The target is a SUI1 domain-containing protein: MSFGNSIVDDLEETTNTTNYVHVRIQKRNKRKCLTLIEGMPTDIDLKKVLKYFKKAFSCNGTIVINPETEEKIIQLTGDNRKEVEKFLKEEYIVPENCVKVHGT

The starting antibody Fv, with heavy (H:) and light (L:) chains each numbered sequentially: VH: EVQLVESGGGLVQPGGSLRLSCAASGFTFSKYNMNWVRQAPGKGLEWVSYIYPIFEYTYYADSVKGRFTISRDNAKNSLYLQMNSLRAEDTAVYYCARQLRYASGNVLEIYFDYWGQGTLVTVSS VL: DIVMTQSPLSLPVTPGEPASISCRSSQSLVNYGGQSALDWYLQKPGQSPQLLIYLASNRDSGVPDRFSGSGSGTDFTLKISRVEAEDVGVYYCMQNLIGSTFGQGTRLEIK

All structures and binding effects described here are computed, not measured.

Step 1 introduces H:R101D, H:S104R and L:G33Y, and the modelled complex appears far less stable than the starting one. In CDR-H3, H:R101 originally lies against target Y92 and hydrogen-bonds to the backbone of target Y92 and I93, while H:S104 and L:G33 are peripheral. Aspartate cannot donate those bonds, a plausible cause, but the variant has no reliable pose. The start remains the working design.

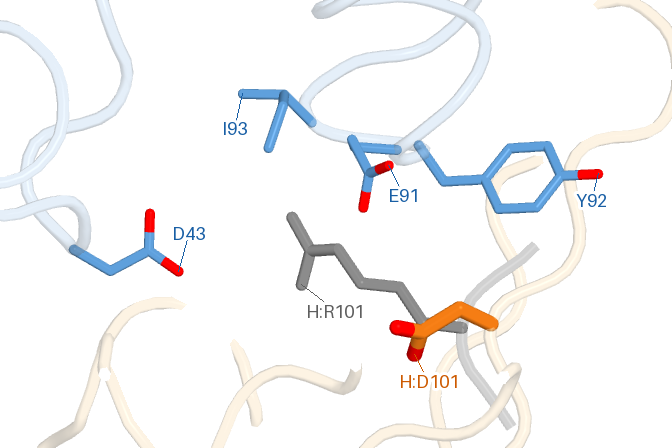
H:R101D, overlaid on the earlier pose, with the old side chain gray, the new one orange and target D43, E91, Y92 and I93 blue. Dashes in these pictures mark polar contacts in a single prediction; only those that persist from model to model count as bonds in the text.

For step 2, H:S104T with L:Y32F, the result is likely better binding. In CDR-L1, L:F32 gives up the hydroxyl's bond to the target G39 backbone and its packing on target P95, but keeps target N19, Y20, P41, V94 and C98 and adds V21. This largely nonpolar patch may suit a plain ring, although H:T104, without a stable contact here, could also contribute. Both mutations are kept.

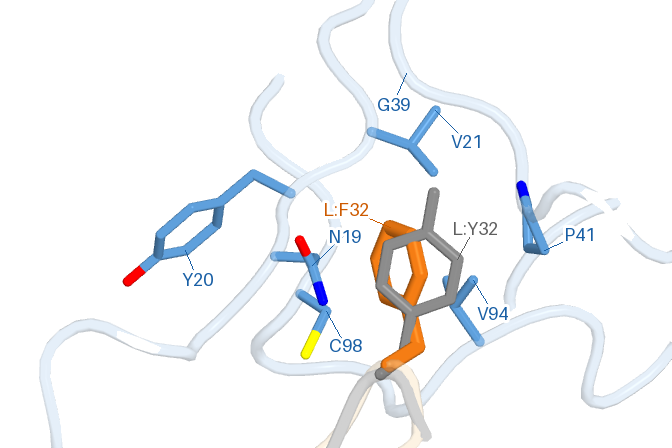
L:Y32F among target N19, Y20, V21, G39, P41, V94 and C98.

Step 3, combining H:Y57F, H:L108H and L:L97F, is predicted to weaken affinity greatly. In the working design, H:Y57 rests on target I44 and H:L108 on target P95, while L:L97 grazes target D43. Removing a hydroxyl or placing polar histidine against proline could be costly, but the variant cannot be placed with confidence.

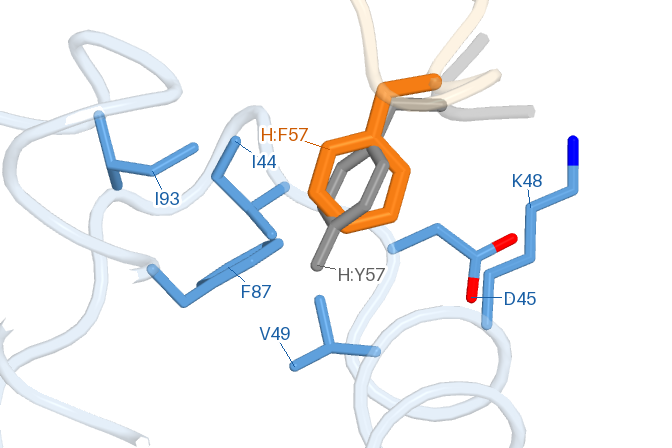
H:Y57F with target I44, D45, K48, V49, F87 and I93.

Carrying H:V107I and L:V30N in step 4, the modelled complex appears about as stable as the working design. Isoleucine, like valine, only brushes target P95, and neither residue at L:30 engages the target. H:Y57 regains a bond to the target D43 backbone, lost in step 2, without evident benefit. Neither mutation is kept.

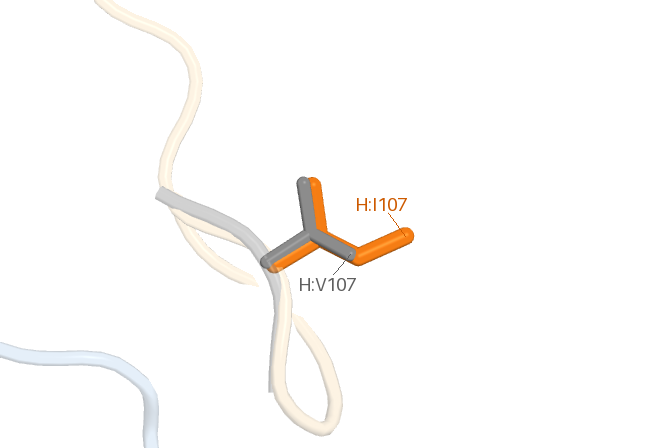
H:V107I, with no target residue near enough to draw.

Step 5 makes H:N106Y, L:G33F and L:I98Q, and binding is likely much worse. H:N106 had been hydrogen-bonded to target N97, with L:G33 just reaching target P95 and L:I98 target D43. The aromatic replacements may break that bond or crowd the interface edge, though the new contacts are uncertain.

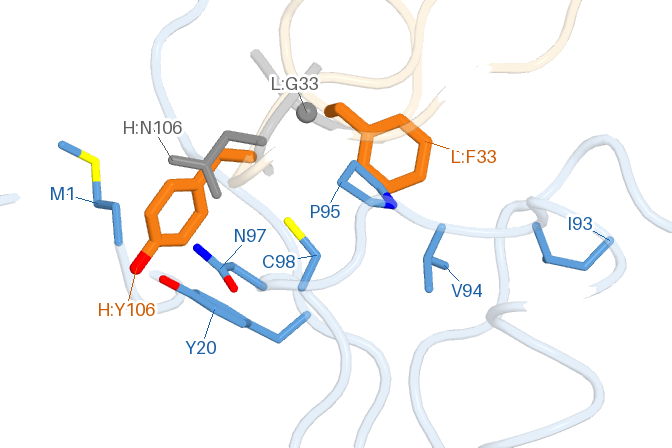
H:N106Y and L:G33F near target M1, Y20, P95, N97 and C98.

In step 6, H:Y50A, H:R101E and L:L97G sharply lower predicted affinity. No dependable pose emerges. Of the replaced residues, only H:R101 has substantial contacts, with target Y92 and I93. As in step 1, an acid there probably pairs poorly with backbone carbonyls, although truncating the other side chains may also unsettle the loops.

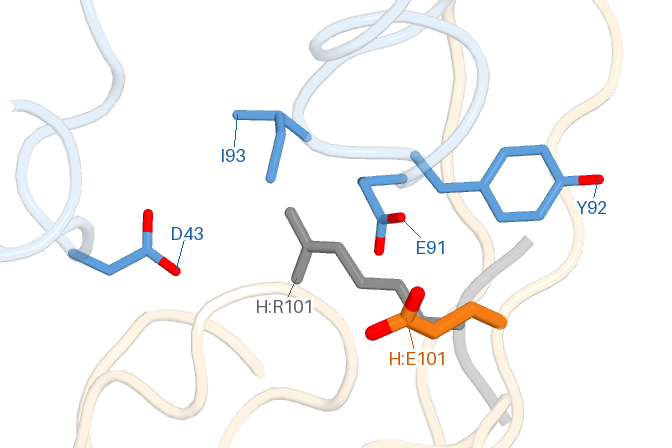
H:R101E, overlaid on the earlier pose, beside target D43, E91, Y92 and I93.

With H:F55V, H:V107T and H:L108R in step 7, the computed complex appears far less stable than the working design. H:F55 in CDR-H2 normally meets target Y52, F87 and E91, and H:L108 covers target P95, which H:V107 skims. Losing the ring and putting a charge on a nonpolar contact are both plausible costs, but the variant's placement is unresolved.

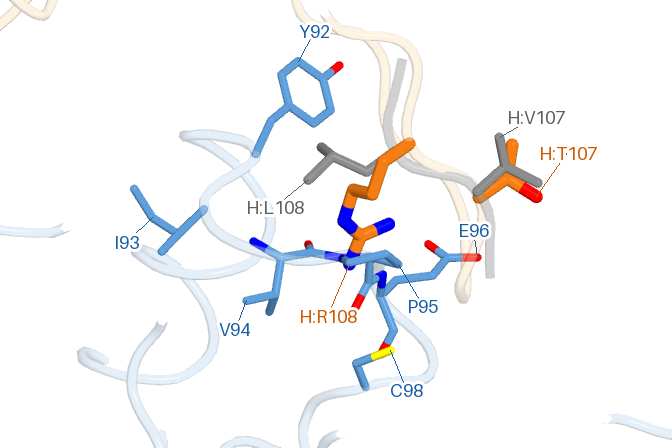
H:L108R and H:V107T, overlaid on the earlier pose, with target Y92 to E96 and C98.

For step 8, H:I54N with L:F32L, the prediction is much worse binding. H:I54 had leaned on target E91, and L:F32 had filled the patch around target Y20, P41 and V94. Both mutations reduce nonpolar surface, which may explain the loss, although there is no trustworthy pose to confirm it.

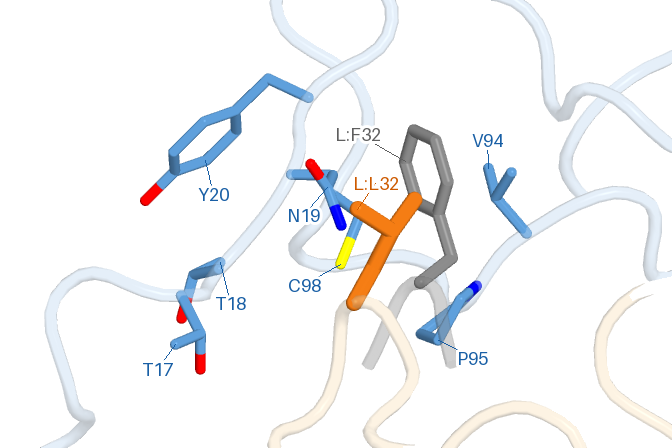
L:F32L, overlaid on the earlier pose, near target N19, Y20, V94, P95 and C98.

Step 9, comprising H:Y50R, L:N31Q and L:F32W, is expected to weaken affinity. Neither H:Y50 nor L:N31 holds a steady target contact, so suspicion falls on L:32, where tryptophan may be too bulky for the patch that phenylalanine occupies. The new arrangement is uncertain, and indirect effects of the other mutations remain possible.

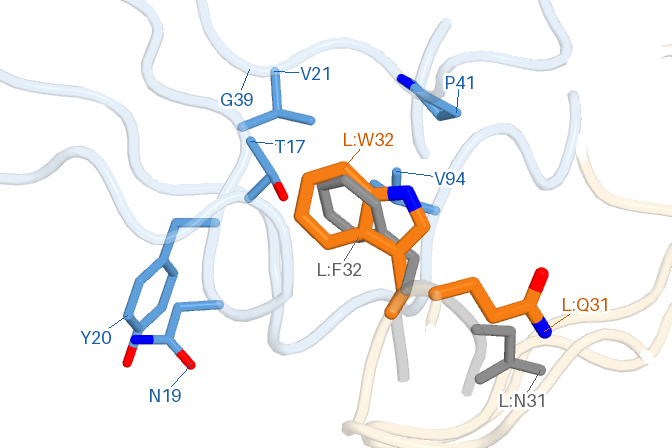
L:F32W and L:N31Q with target T17, N19, Y20, V21, G39, P41 and V94.

Carrying H:P53R and H:Y57Q in step 10, the modelled complex appears far more stable than the working design. Where proline hardly reached target E91, H:R53 forms a salt bridge. H:Q57 retains the contact with target I44, adds packing on target D45 and hydrogen-bonds to the backbone of target D43 and D45. Elsewhere, H:I54 gains target F87, H:F55 gains target I44, and H:R101 pairs with target D43. Better polar matching to this acidic surface probably contributes, and both mutations are carried forward.

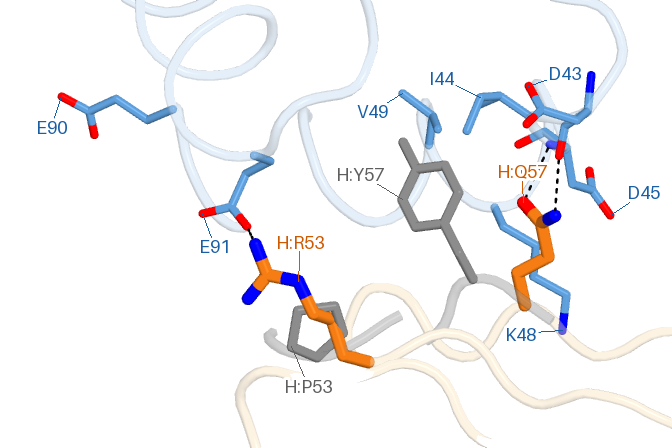
H:Y57Q and H:P53R with target D43, I44, D45, K48, V49, E90 and E91.

Step 11 makes H:I54M and L:G33E, and binding is likely far worse. H:I54 had been seated against target F87 and E91, with L:G33 at the edge of target P95. Flexible methionine may fit less snugly, or L:33 may tolerate large side chains poorly, consistent with steps 1 and 5. Without a reliable pose, the cause stays open.

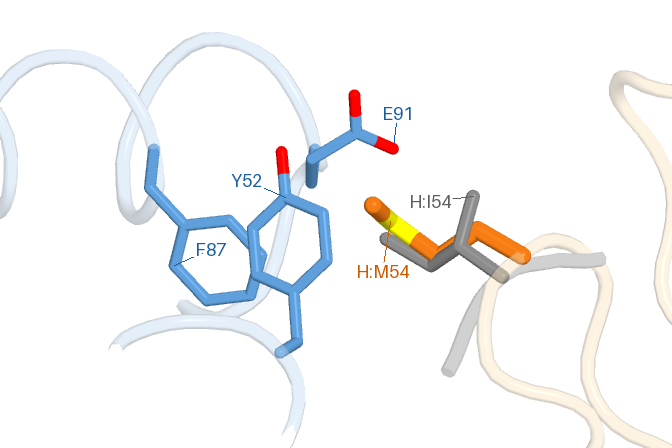
H:I54M beside target Y52, F87 and E91.

In step 12, H:E56Q and H:L108F greatly reduce predicted affinity. The backbone bond from H:56 to target K48 survives, and H:F108 reaches target I93 as well as P95. However, H:N106 loses its bond to target N97, and H:I54 trades target F87 for Y52. The larger ring may disturb the wider fit, though these shifts only partly explain so large a drop.

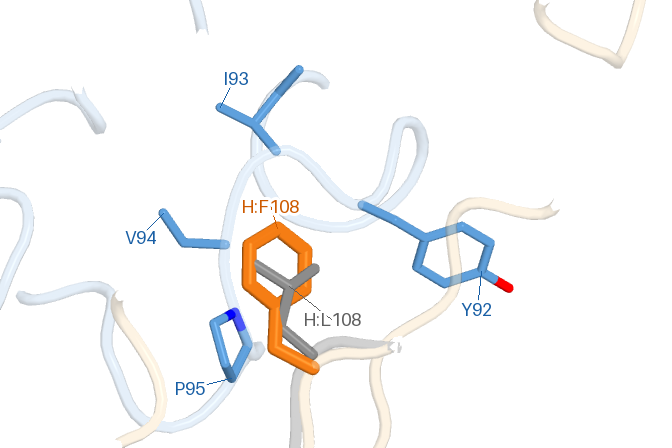
H:L108F beside target Y92, I93, V94 and P95.

With H:K31R, H:G105K and H:E109I in step 13, the computed complex appears more stable than the working design. Unlike the glutamate, H:I109 packs against target F3, while H:L100 gains target M1 and F3, and H:Y102 gains target M1. H:K105 preserves glycine's backbone bonds to target E96 and N97, and H:31 still has no steady contact. Nonpolar packing on the target's N-terminus is the likeliest explanation, although no mutation is tested alone. All three are kept.

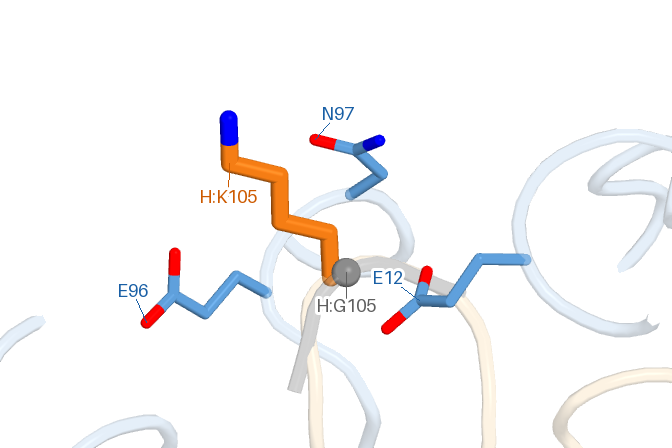
H:G105K, with the old binder overlaid on the new pose, near target E12, E96 and N97.

For step 14, H:Q57N with H:Y102F, the prediction is essentially unchanged binding. The shorter amide still bonds to the backbone of target D43 and D45, though its packing is lost. H:F102 keeps target Y92 but releases target M1 and F3. New hydrogen bonds from H:Y52 to target D43 and from H:R53 to the target E90 backbone may compensate. The mutations are not retained.

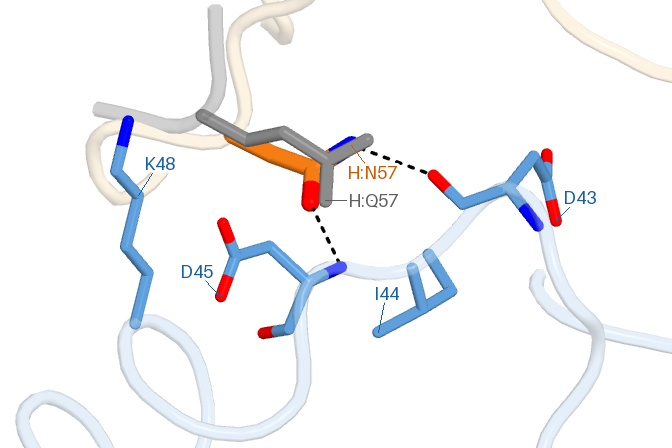
H:Q57N with target D43, I44, D45 and K48.

Step 15, pairing H:R53N with H:Y111A, leaves predicted affinity about where it is. H:N53 loses the salt bridge to target E91, and H:A111 no longer reaches target F3. H:R31, however, now pairs with target E91 and bonds to the target E90 backbone, suggesting that another arginine can supply the charge. The working design is unchanged.

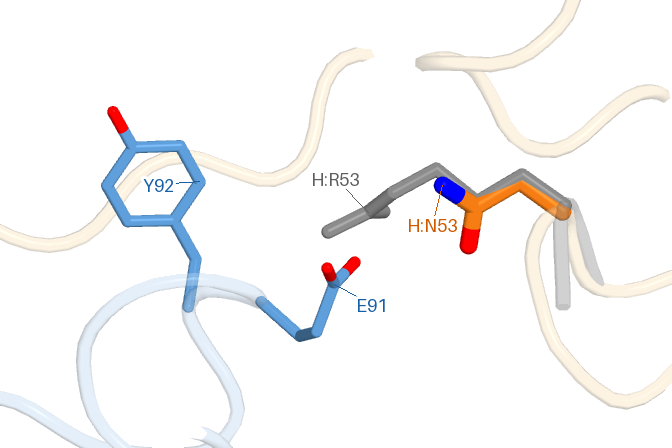
H:R53N beside target E91 and Y92.

Carrying H:L108F and L:F32V in step 16, the modelled complex appears far less stable than the working design. L:V32 keeps target P41 and V94 but loses N19, Y20, V21 and C98, apparently too small to span the patch. H:F108 stays on target P95, while other CDR-H3 residues lose packing on target M1, F3 and I93. Since H:L108F also features in step 12, valine cannot be assigned the whole loss.

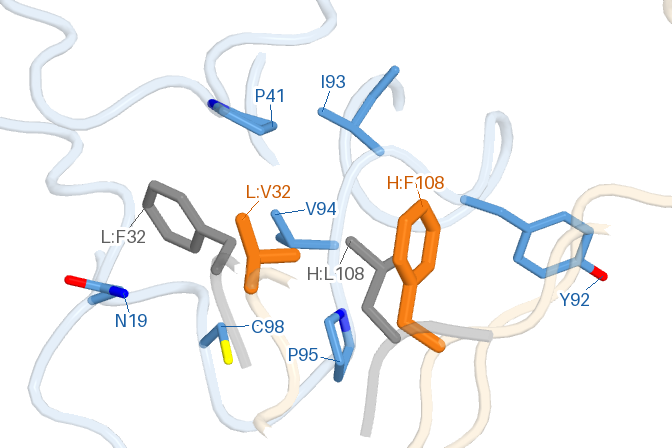
L:F32V and H:L108F with target N19, P41, Y92 to P95 and C98.

The best design comes from step 13 and is predicted to bind far better than the start. It carries H:K31R, H:P53R, H:Y57Q, H:S104T, H:G105K, H:E109I and L:Y32F: VH: EVQLVESGGGLVQPGGSLRLSCAASGFTFSRYNMNWVRQAPGKGLEWVSYIYRIFEQTYYADSVKGRFTISRDNAKNSLYLQMNSLRAEDTAVYYCARQLRYATKNVLIIYFDYWGQGTLVTVSS VL: DIVMTQSPLSLPVTPGEPASISCRSSQSLVNFGGQSALDWYLQKPGQSPQLLIYLASNRDSGVPDRFSGSGSGTDFTLKISRVEAEDVGVYYCMQNLIGSTFGQGTRLEIK

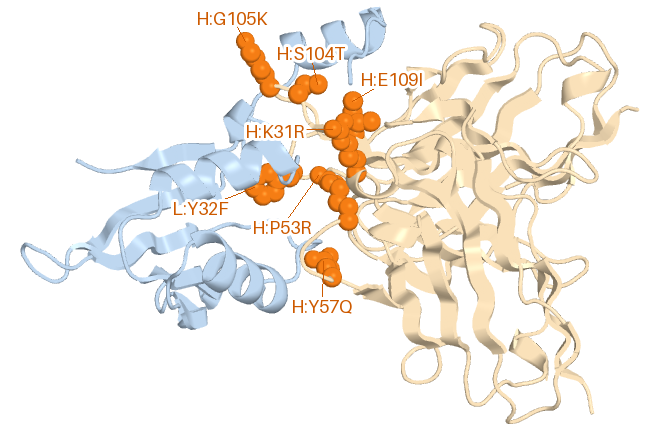
The whole final complex, with the target pale blue, the binder pale orange and side chains that differ from the start as orange spheres.

Against this target, the predictions favor close-fitting nonpolar side chains flanked by hydrogen-bond donors and positive charge. In CDR-H2, that means H:I54 and H:F55 against the surface around target F87, an amide at H:57 for the backbone of target D43 and D45, and an arginine near target E91, from H:53 or possibly H:31 in CDR-H1. In CDR-H3, they favor H:R101 for target D43, Y92 and I93, backbone pairing from H:105 to target E96 and N97, asparagine at H:106, leucine at H:108 on target P95, and nonpolar residues at H:100 and H:109 toward the target's N-terminus. On the light chain, phenylalanine at L:32 appears best sized for the patch around target Y20, P41 and V94.

The predictions disfavor acids at H:101, aromatic or charged replacements for H:L108, smaller or much bulkier residues at L:32, large side chains at L:33, and the replacements tried at H:54, H:55 and H:106. Because every step changes several residues together, each of these preferences remains an inference.